# Tuning a nanobody against a RelE family toxin

The target was a RelE family toxin from Bacteroidota: MAYSISIAEVAENDIREAFLWYEEQKTNLGSLFGQHVSKAVESIQGNPLKTQIRYGNTRIFLLEKFPYGIHFRVNETKKHVLIVAVFHTSKDAESWTLRG

The starting binder was a 121-residue nanobody: QVQLVESGGGLVQAGGSLRLSCAASGFPIMVWRMEWYRQAPGKEREGLATIGIFGHGTRYADSVKGRFTISRDNAKNTVYLQMNSLKPEDTAVYYCNVDGFPGRGGGYDYWGQGTQVTVSA

In silico complex, binder last:
């Protein structure tokens, strides 16, 4: 059975902040970032258990062209994926756990 | 400056279809939740549909579920409402909105004229 997927409001904010920052650097670079995130979210949804748990019950999918990871959790009983954060790879690991 | 411009309304017979458009300018819809509302004369504005970023998290009011479909085209910075199986009670002015956008009153200070939909029996 296919997994459903949702993006937490705080993760939507992470994506928006990064998108806007890249767009300020160069016209259309934010749009390219957004396209890469969207494709990554689709890849996660298609095979969420392929990505190993990194901390607690959270897995990290690394983007190919941008230094960001998509942090997500899988509820295997409900067949649901929740995107909980989109962080720059240099972000301090201590701050990851503040998302719960 | 932020603008949302609705179009595509008109007169249609019951059972018919219309596709509404909401052209956005001044911000990139790709990273915002977008919504459709309607307001019939003498009634409060009613939320109809919400679409999250990348198309995830669509929700519909019970009154339109199964008949209306929200969609987005991020390249055109435009949101759509496909309305099928229209009924006379769908007669209203239709508005789009952006959820959580910074501004006075959470985005509803940007209400435009909307687009009129009239469904005849």
């Amino acid at each position: 059975m296919a997994y459903s997927i949702s993006i937490a409001e705080v993760a939507e904010n992470d994506i928006r902040e990064a998108f806007l920052w890249y767009e300020e650097q160069k016209t259309n670079l934010g749009s390219l970032f957004g396209q890469h995130v969207s494709k990554a979210v689709e890849s996660i949804q298609g095979n969420p258990l392929k990505t190993q748990i990194r901390y607690g019950n959270t897995r990290i999918f690394l983007l190919e062209k941008f230094p960001y990871g998509i942090h997500f959790r899988v509820n295997e009983t409900k067949k649901h994926v929740l995107i909980v954060a989109v962080f720059h790879t240099s972000k301090d690991a201590e701050s990851w756990t503040l998302r719960g | 400056q932020v603008q949302l411009v609705e179009s595509g309304g008109g007169l249609v017979q019951a059972g018919g279809s219309l596709r509404l458009s909401c052209a956005a300018s001044g911000f990139p819809i790709m990273v915002w939740r977008m919504e459709w509302y309607r307001q019939a004369p003498g009634k409060e504005r009613e939320g109809l549909a919400t679409i999250g970023i990348f198309g995830h998290g669509t929700r519909y009011a019970d009154s339109v579920k199964g008949r209306f479909t929200i969609s987005r085209d991020n390249a055109k910075n435009t949101v759509y409402l496909q309305m099928n199986s229209l009924k006379p009670e769908d007669t209203a002015v239709y508005y789009c909105n952006v959820d959580g956008f910074p501004g006075r009153g959470g985005g509803y200070d940007y209400w435009g004229q909307g687009t009129q939909v009239t469904v005849s029996a």

The site was mostly helical. Target Ile15, Phe19, Gly34, Val37 and Ser38, together with Ile5 and Ile7 on a strand, offered a largely nonpolar surface, bordered by the charged Glu12 and Arg16. The nanobody met it with its CDR1 and CDR2 loops, and its Arg33 formed a salt bridge with target Glu12. Residues are numbered sequentially along each chain, without an antibody scheme.

All the structures and binding outcomes here are computer predictions, and none was measured. Each mutant was built on the best design so far, the current lead, and compared with it.

## 1. Val31→Pro

This CDR1 edit was predicted to strengthen binding, and the mutant became the current lead. Like valine, proline lay against target Arg16 and Phe19 and made a backbone hydrogen bond to Arg16. Binder Ile53 gained a backbone hydrogen bond to target Glu12 while leaving Ile7. Proline restricts the backbone, so it may have steadied the loop in a useful shape.

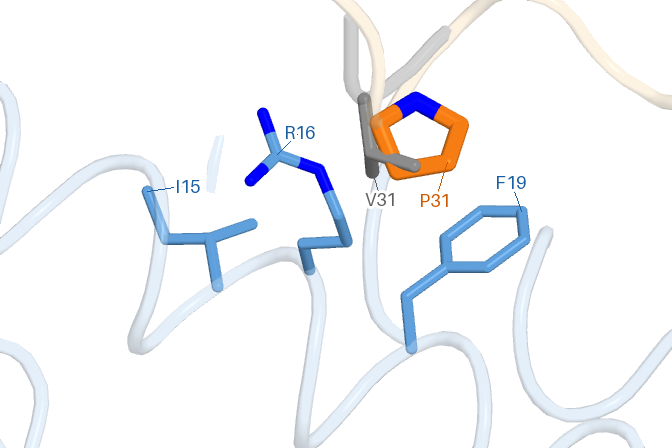
Val31→Pro beside target Arg16 and Phe19, with the old side chain gray, the new one orange and target residues blue. The close-ups each come from a single predicted structure, whose polar contacts are dashed; the text counts only contacts that most of the models share.

## 2. Met30→His + Ile53→His

The pair was predicted to be highly deleterious. Met30 had rested on target Phe19 and Gly34, and Ile53 in CDR2 on Glu12 and Ile15. The mutant could not be placed reliably on the toxin, perhaps because polar rings made poor substitutes for greasy side chains.

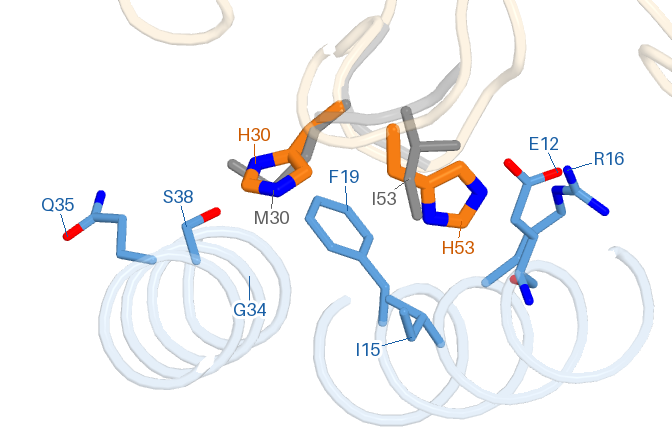
Met30→His + Ile53→His near target Glu12, Ile15, Phe19 and Gly34.

## 3. Met30→Leu

Leucine was predicted to be neutral, so the lead kept methionine. The new side chain covered the same target residues, Phe19 and Gly34, suggesting that another nonpolar group of similar size could do this job.

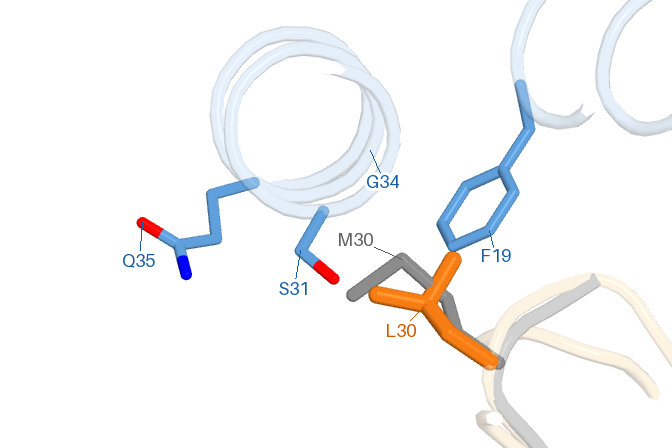
Met30→Leu beside target Phe19 and Gly34.

## 4. Pro28→Phe + Gly52→Asp + Ile53→Leu + Phe54→Glu

This mutant was a far poorer predicted binder. Phe54 had spread across target Ile7, Ile15, Val37, Ser38 and Val41, whereas glutamate reached only Ile7 and Ser38, hydrogen bonding to the serine. Asp52 also put a negative charge close to target Glu12. Either change could have hurt. Leu53 preserved its predecessor's contacts, and Phe28 added target Glu23 to Phe19.

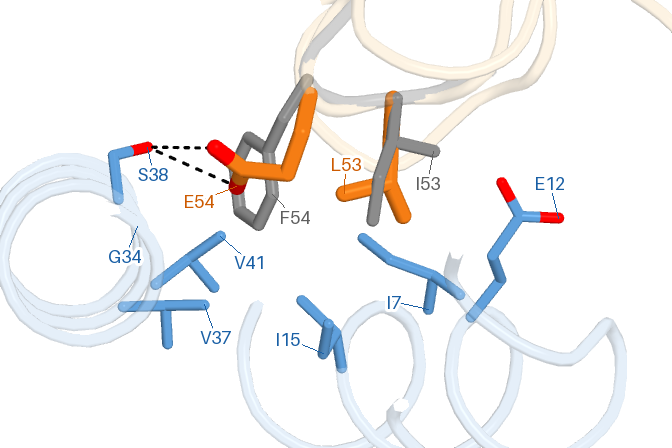
Phe54→Glu and Ile53→Leu among target Ile7, Glu12, Ile15 and Ser38.

## 5. Pro28→Asp + Pro31→Leu + Ile53→Met + Phe54→Trp

Together these were predicted to weaken binding greatly. Asp28 let go of target Phe19, and binder Met30 slipped off Gly34. Leu31 added target Leu20, Met53 kept the old contacts, and Trp54 traded Val41 for Gly34. A loosened CDR1 may have contributed, but no single edit could be blamed.

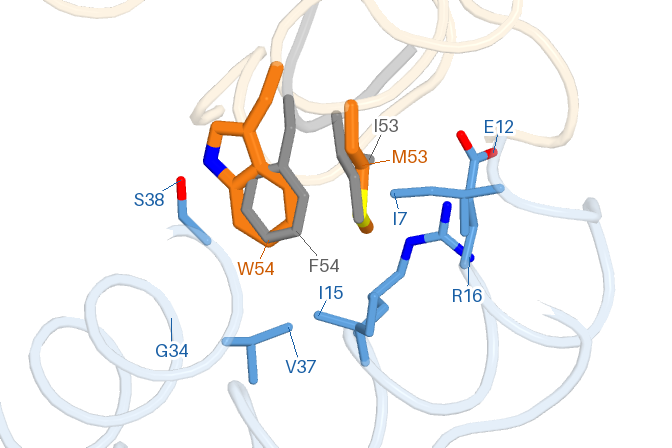
Phe54→Trp and Ile53→Met near target Ile7, Glu12, Ile15 and Val37.

## 6. Pro31→Asp + Phe54→Arg

These edits were predicted to be severely damaging, and no trustworthy pose emerged. Both put charges where nonpolar rings had met the target, Pro31 at Arg16 and Phe19, and Phe54 around Ile15 and Val37. Stripping water from charged groups to bury them there would probably be costly.

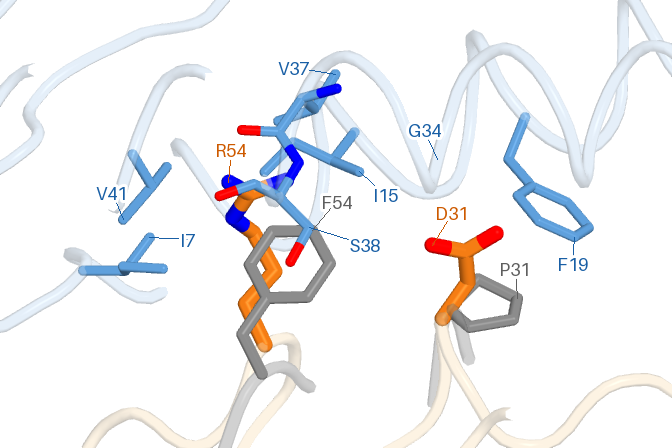
Phe54→Arg + Pro31→Asp, overlaid on the lead's pose, near target Ile15, Phe19 and Val37.

## 7. Pro28→Ala + Pro31→Asp

Predicted binding fell sharply, again without a dependable pose. Both prolines had touched target Phe19, and losing them may also have relaxed CDR1. Aspartate might seem a natural partner for target Arg16, but neither mutant carrying Asp31 showed any sign of a benefit.

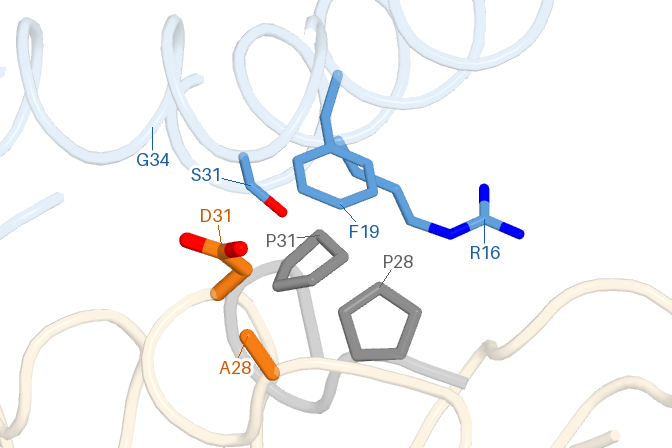
Pro31→Asp + Pro28→Ala near target Arg16 and Phe19.

## 8. Pro28→Arg + Pro31→Ile + Gly52→Asn + Phe54→Leu

The combination was predicted to be harmful. Arg28 stayed on target Phe19, Ile31 added Leu20, and Asn52 found no stable partner. The smaller Leu54 gave up target Ile7 and Val41 while picking up Gly34.

Binder His56 moved from target Ile5 to hydrogen bond with Ser38, and binder Ile53 lost its backbone bond to Glu12. CDR2 seemed to have shifted, with the new contacts failing to repay the old.

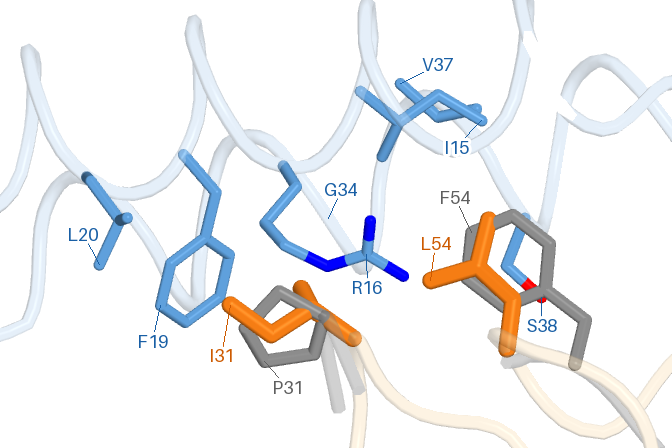
Phe54→Leu and Pro31→Ile near target Ile15, Phe19, Leu20 and Val37.

## 9. Pro28→Tyr + Met30→Ser + Gly52→Arg + Ile53→Phe

The result was a much poorer predicted binder, with no reliable placement. Serine removed most of the side chain that had covered target Phe19 and Gly34, while arginine and phenylalanine added bulk where the lead approached Glu12. Lost packing and crowding were both plausible causes.

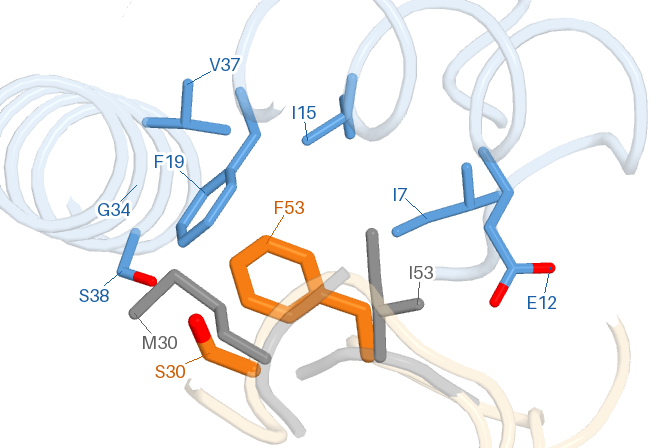
Ile53→Phe and Met30→Ser near target Glu12, Ile15, Phe19 and Gly34.

## 10. Pro28→Leu + Phe54→Trp

This pair was predicted to weaken binding. Leu28 still touched target Phe19. Trp54 again exchanged target Val41 for Gly34, and binder His56 lost Ile5. The larger ring may have nudged CDR2 aside, although its effect could not be separated from that of leucine.

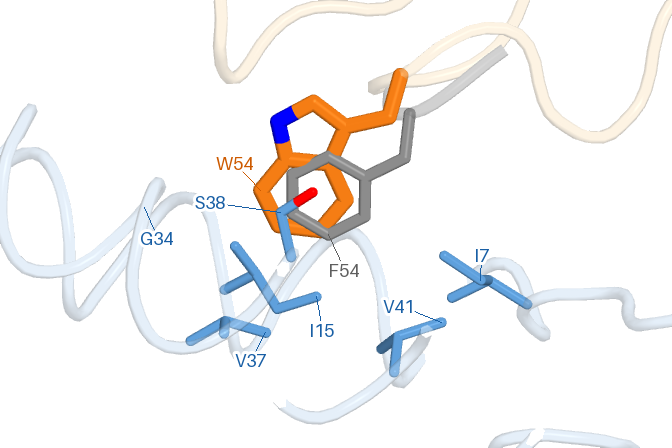
Phe54→Trp among target Ile7, Ile15, Gly34, Val37 and Val41.

## 11. Pro28→Ser + Ile53→Leu + Pro102→Ser + Tyr108→Phe

These edits were predicted to be beneficial, and all were carried into a new lead. Ser28 remained on target Phe19, and Leu53 kept the packing on Glu12 and Ile15 and the backbone bond to Glu12. Neither CDR3 position, 102 or 108, held a lasting contact before or after.

Binder Arg33 now also packed against its salt bridge partner, target Glu12. That hinted at a snugger fit, but did not reveal which edit helped.

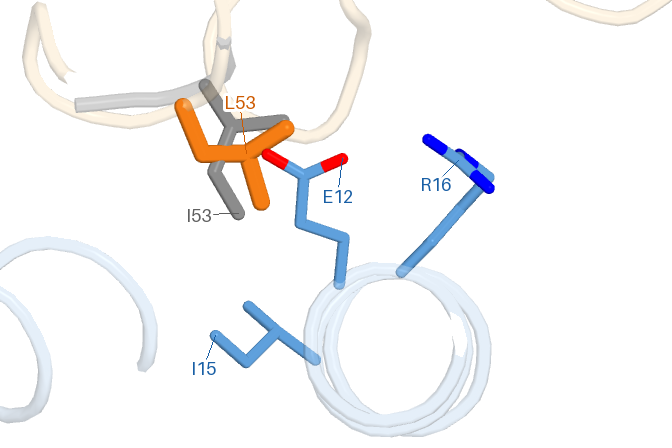
Ile53→Leu beside target Glu12, Ile15 and Arg16.

## 12. Ser28→Tyr + Leu53→Asn

The double mutant was predicted to be strongly deleterious. Tyr28 reached beyond target Phe19 to Glu23 and Ser31, and hydrogen bonded to target Asn28. However, the polar Asn53 lost target Ile15 and the backbone bond to Glu12, and binder Arg33 no longer packed on Glu12. Gains at the rim apparently could not offset losses at the center.

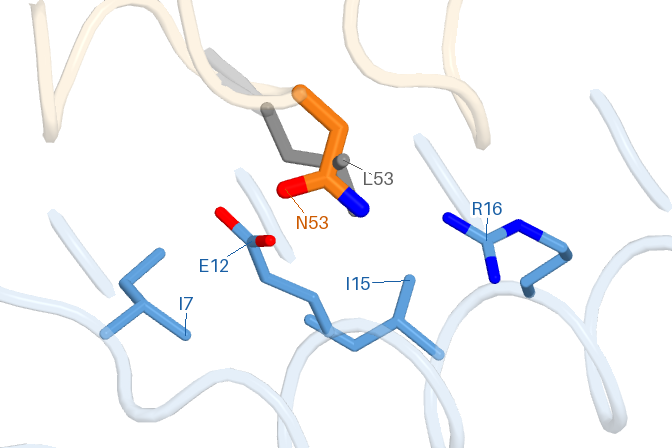
Leu53→Asn near target Glu12 and Ile15.

## 13. Leu53→Tyr + Phe54→Ser

This combination was predicted to weaken binding greatly. Tyr53 extended to target Ile7 and Val37 and hydrogen bonded to Ser38 and the Gly34 backbone, partly taking over the territory of Phe54. Ser54 made only a hydrogen bond to target Ser38, and binder Arg33 lost its packing on Glu12. Tyrosine seemingly could not do the work of both leucine and phenylalanine.

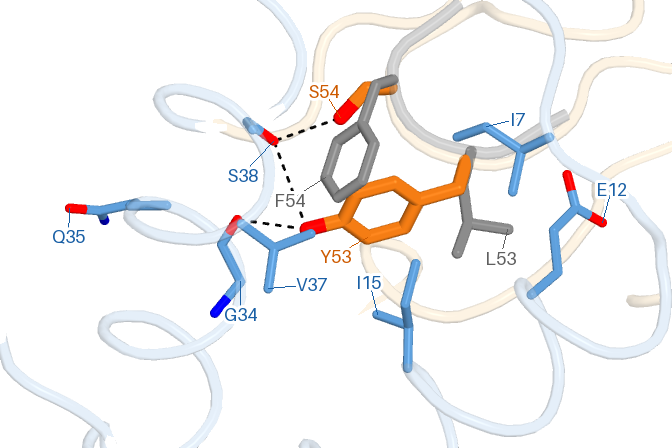
Leu53→Tyr + Phe54→Ser among target Ile7, Ile15, Gly34, Val37 and Ser38.

## 14. Asp99→Asn + Asp109→Asn

These CDR3 edits were predicted to be advantageous, making this mutant the current lead. Neither position had a steady hold on the target before or after. Between them, though, binder Gly103 gained a backbone hydrogen bond to target Glu17, and binder Arg104 a salt bridge with Glu24.

Removing negative charge may have let the loop approach this acidic stretch of helix, or freed Arg104 from attraction to its own loop's aspartates.

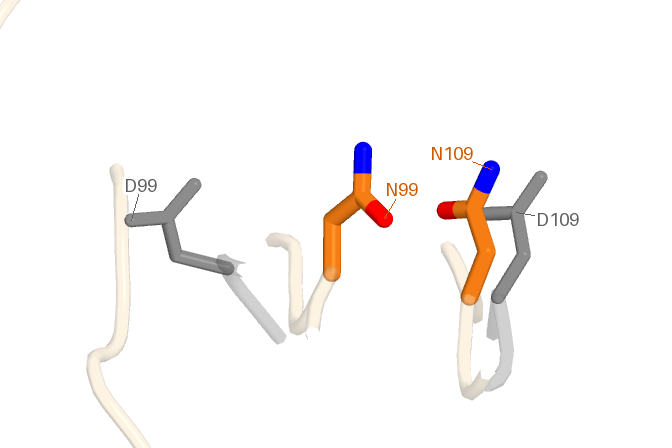
Asp99→Asn + Asp109→Asn, with no target residue close enough to be drawn.

## 15. Met30→His

On its own, histidine was predicted to be harmful. It kept target Phe19 and Gly34 and added Gln35, so lost contacts did not explain the drop. Since leucine had been tolerated, the spot probably preferred a flexible, nonpolar side chain to a polar ring.

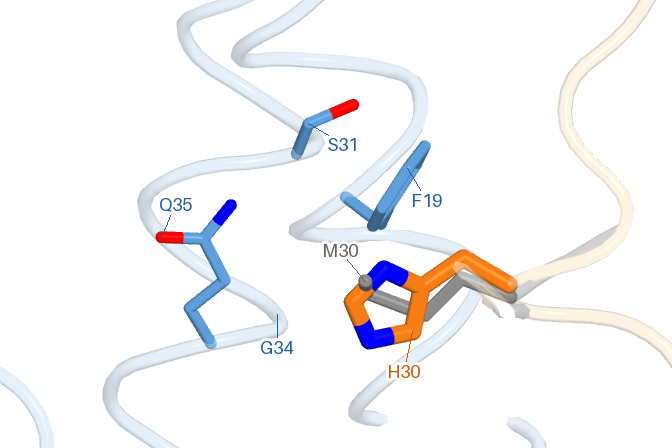
Met30→His near target Phe19, Gly34 and Gln35.

## 16. Leu53→Tyr

Tyrosine alone gave a far poorer predicted binder. It hydrogen bonded to target Arg16 and the Glu12 backbone, but lost leucine's packing on Ile15. With binder Phe54 still next door, the ring may have lacked room to settle on the nonpolar patch.

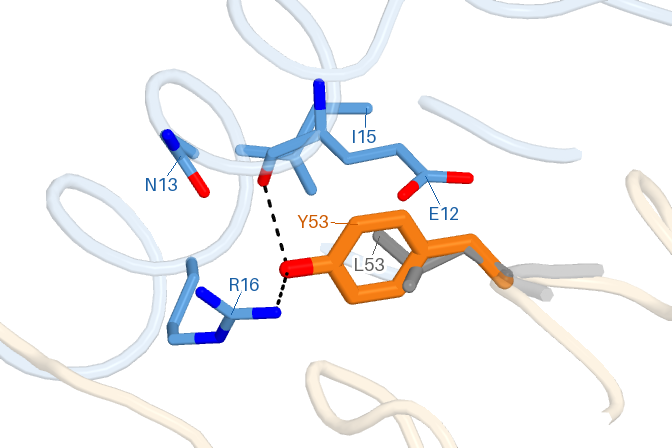
Leu53→Tyr beside target Glu12, Ile15 and Arg16.

## 17. Ser28→Ile + Gly52→Pro + Phe54→Tyr + Ser102→Asn

This set was predicted to be very damaging. Ile28 stayed on target Phe19, while Pro52 and Asn102 only grazed the toxin. Tyr54 hydrogen bonded to the target's Gly34 backbone but left Ile15. Binder Leu53 and Gly103 lost their backbone bonds to target Glu12 and Glu17, and Arg33 its packing on Glu12. Proline in place of flexible glycine may have distorted CDR2, though it was not tested alone.

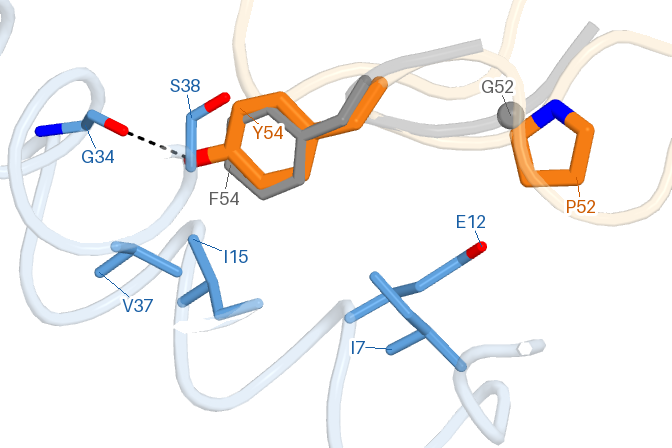
Phe54→Tyr and Gly52→Pro near target Glu12, Ile15, Gly34 and Val37.

## 18. Phe101→Tyr

The edit was predicted to be harmless but brought no gain, and was not kept. Either ring at this CDR3 position merely brushed target Arg16, so the added hydroxyl presumably had little to do.

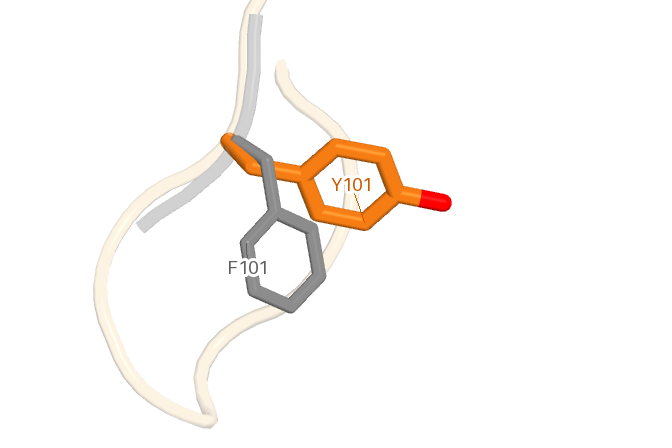
Phe101→Tyr, with no target residue near enough to be shown.

## 19. Leu53→Phe

Phenylalanine was predicted to weaken binding severely. It touched target Ile15 and Val37 but lost Glu12, including the backbone bond, and binder Phe54 came away from Ile15. This ring had no hydroxyl and fared as badly as tyrosine, which pointed to size and shape as the likely problem.

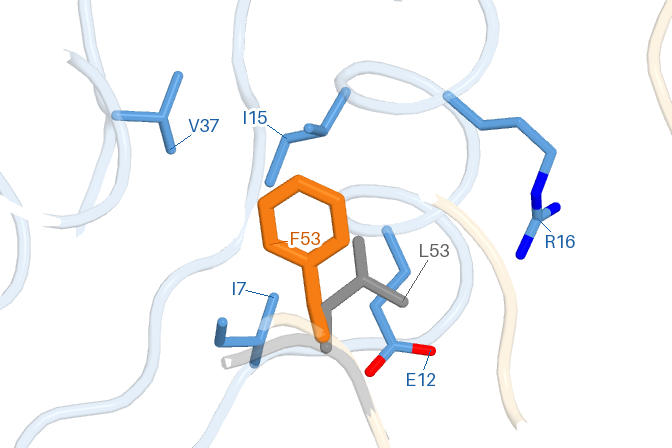
Leu53→Phe near target Glu12, Ile15 and Val37.

## What this target wants

The best design was mutant 14, a far better predicted binder than the start, with a confidently modelled interface. It carried Pro28→Ser + Val31→Pro + Ile53→Leu + Asp99→Asn + Pro102→Ser + Tyr108→Phe + Asp109→Asn.

Its sequence was: QVQLVESGGGLVQAGGSLRLSCAASGFSIMPWRMEWYRQAPGKEREGLATIGLFGHGTRYADSVKGRFTISRDNAKNTVYLQMNSLKPEDTAVYYCNVNGFSGRGGGFNYWGQGTQVTVSA

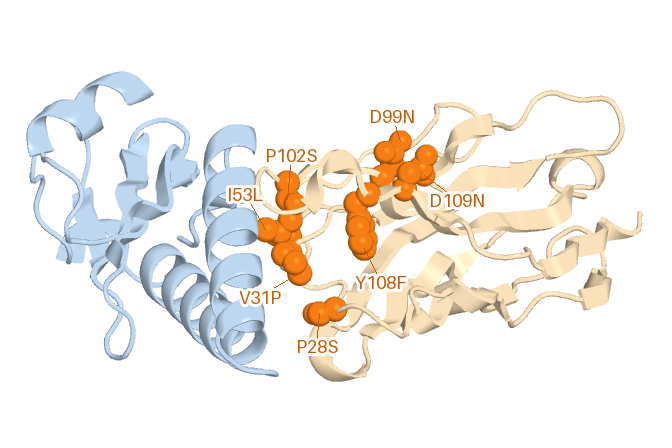
The final complex, with the target pale blue, the binder pale orange and side chains that differ from the start as orange spheres.

In CDR2, the predictions favored leucine or isoleucine at 53, against target Glu12 and Ile15, and phenylalanine at 54, over Ile15, Val37 and Ser38. Aromatic rings at 53 were the clearest thing to avoid. Every mutant that replaced Gly52 or Phe54 also lost ground, though always alongside other edits.

In CDR1, they favored proline at 31 and methionine or leucine, rather than histidine, at 30, both against target Phe19. Serine sufficed at 28. Binder Trp32 on target Arg16, Arg33 paired with Glu12, and His56 on Ile5 supported this core but were never varied.

In CDR3, they favored neutral side chains at 99 and 109 together, with Gly103 bonding to target Glu17 and Arg104 lying across Leu20 and Trp21 to reach Glu24. Overall, the predictions favored keeping negative charge away from the target's glutamates, and keeping its nonpolar patch covered instead of trading that packing for side-chain hydrogen bonds.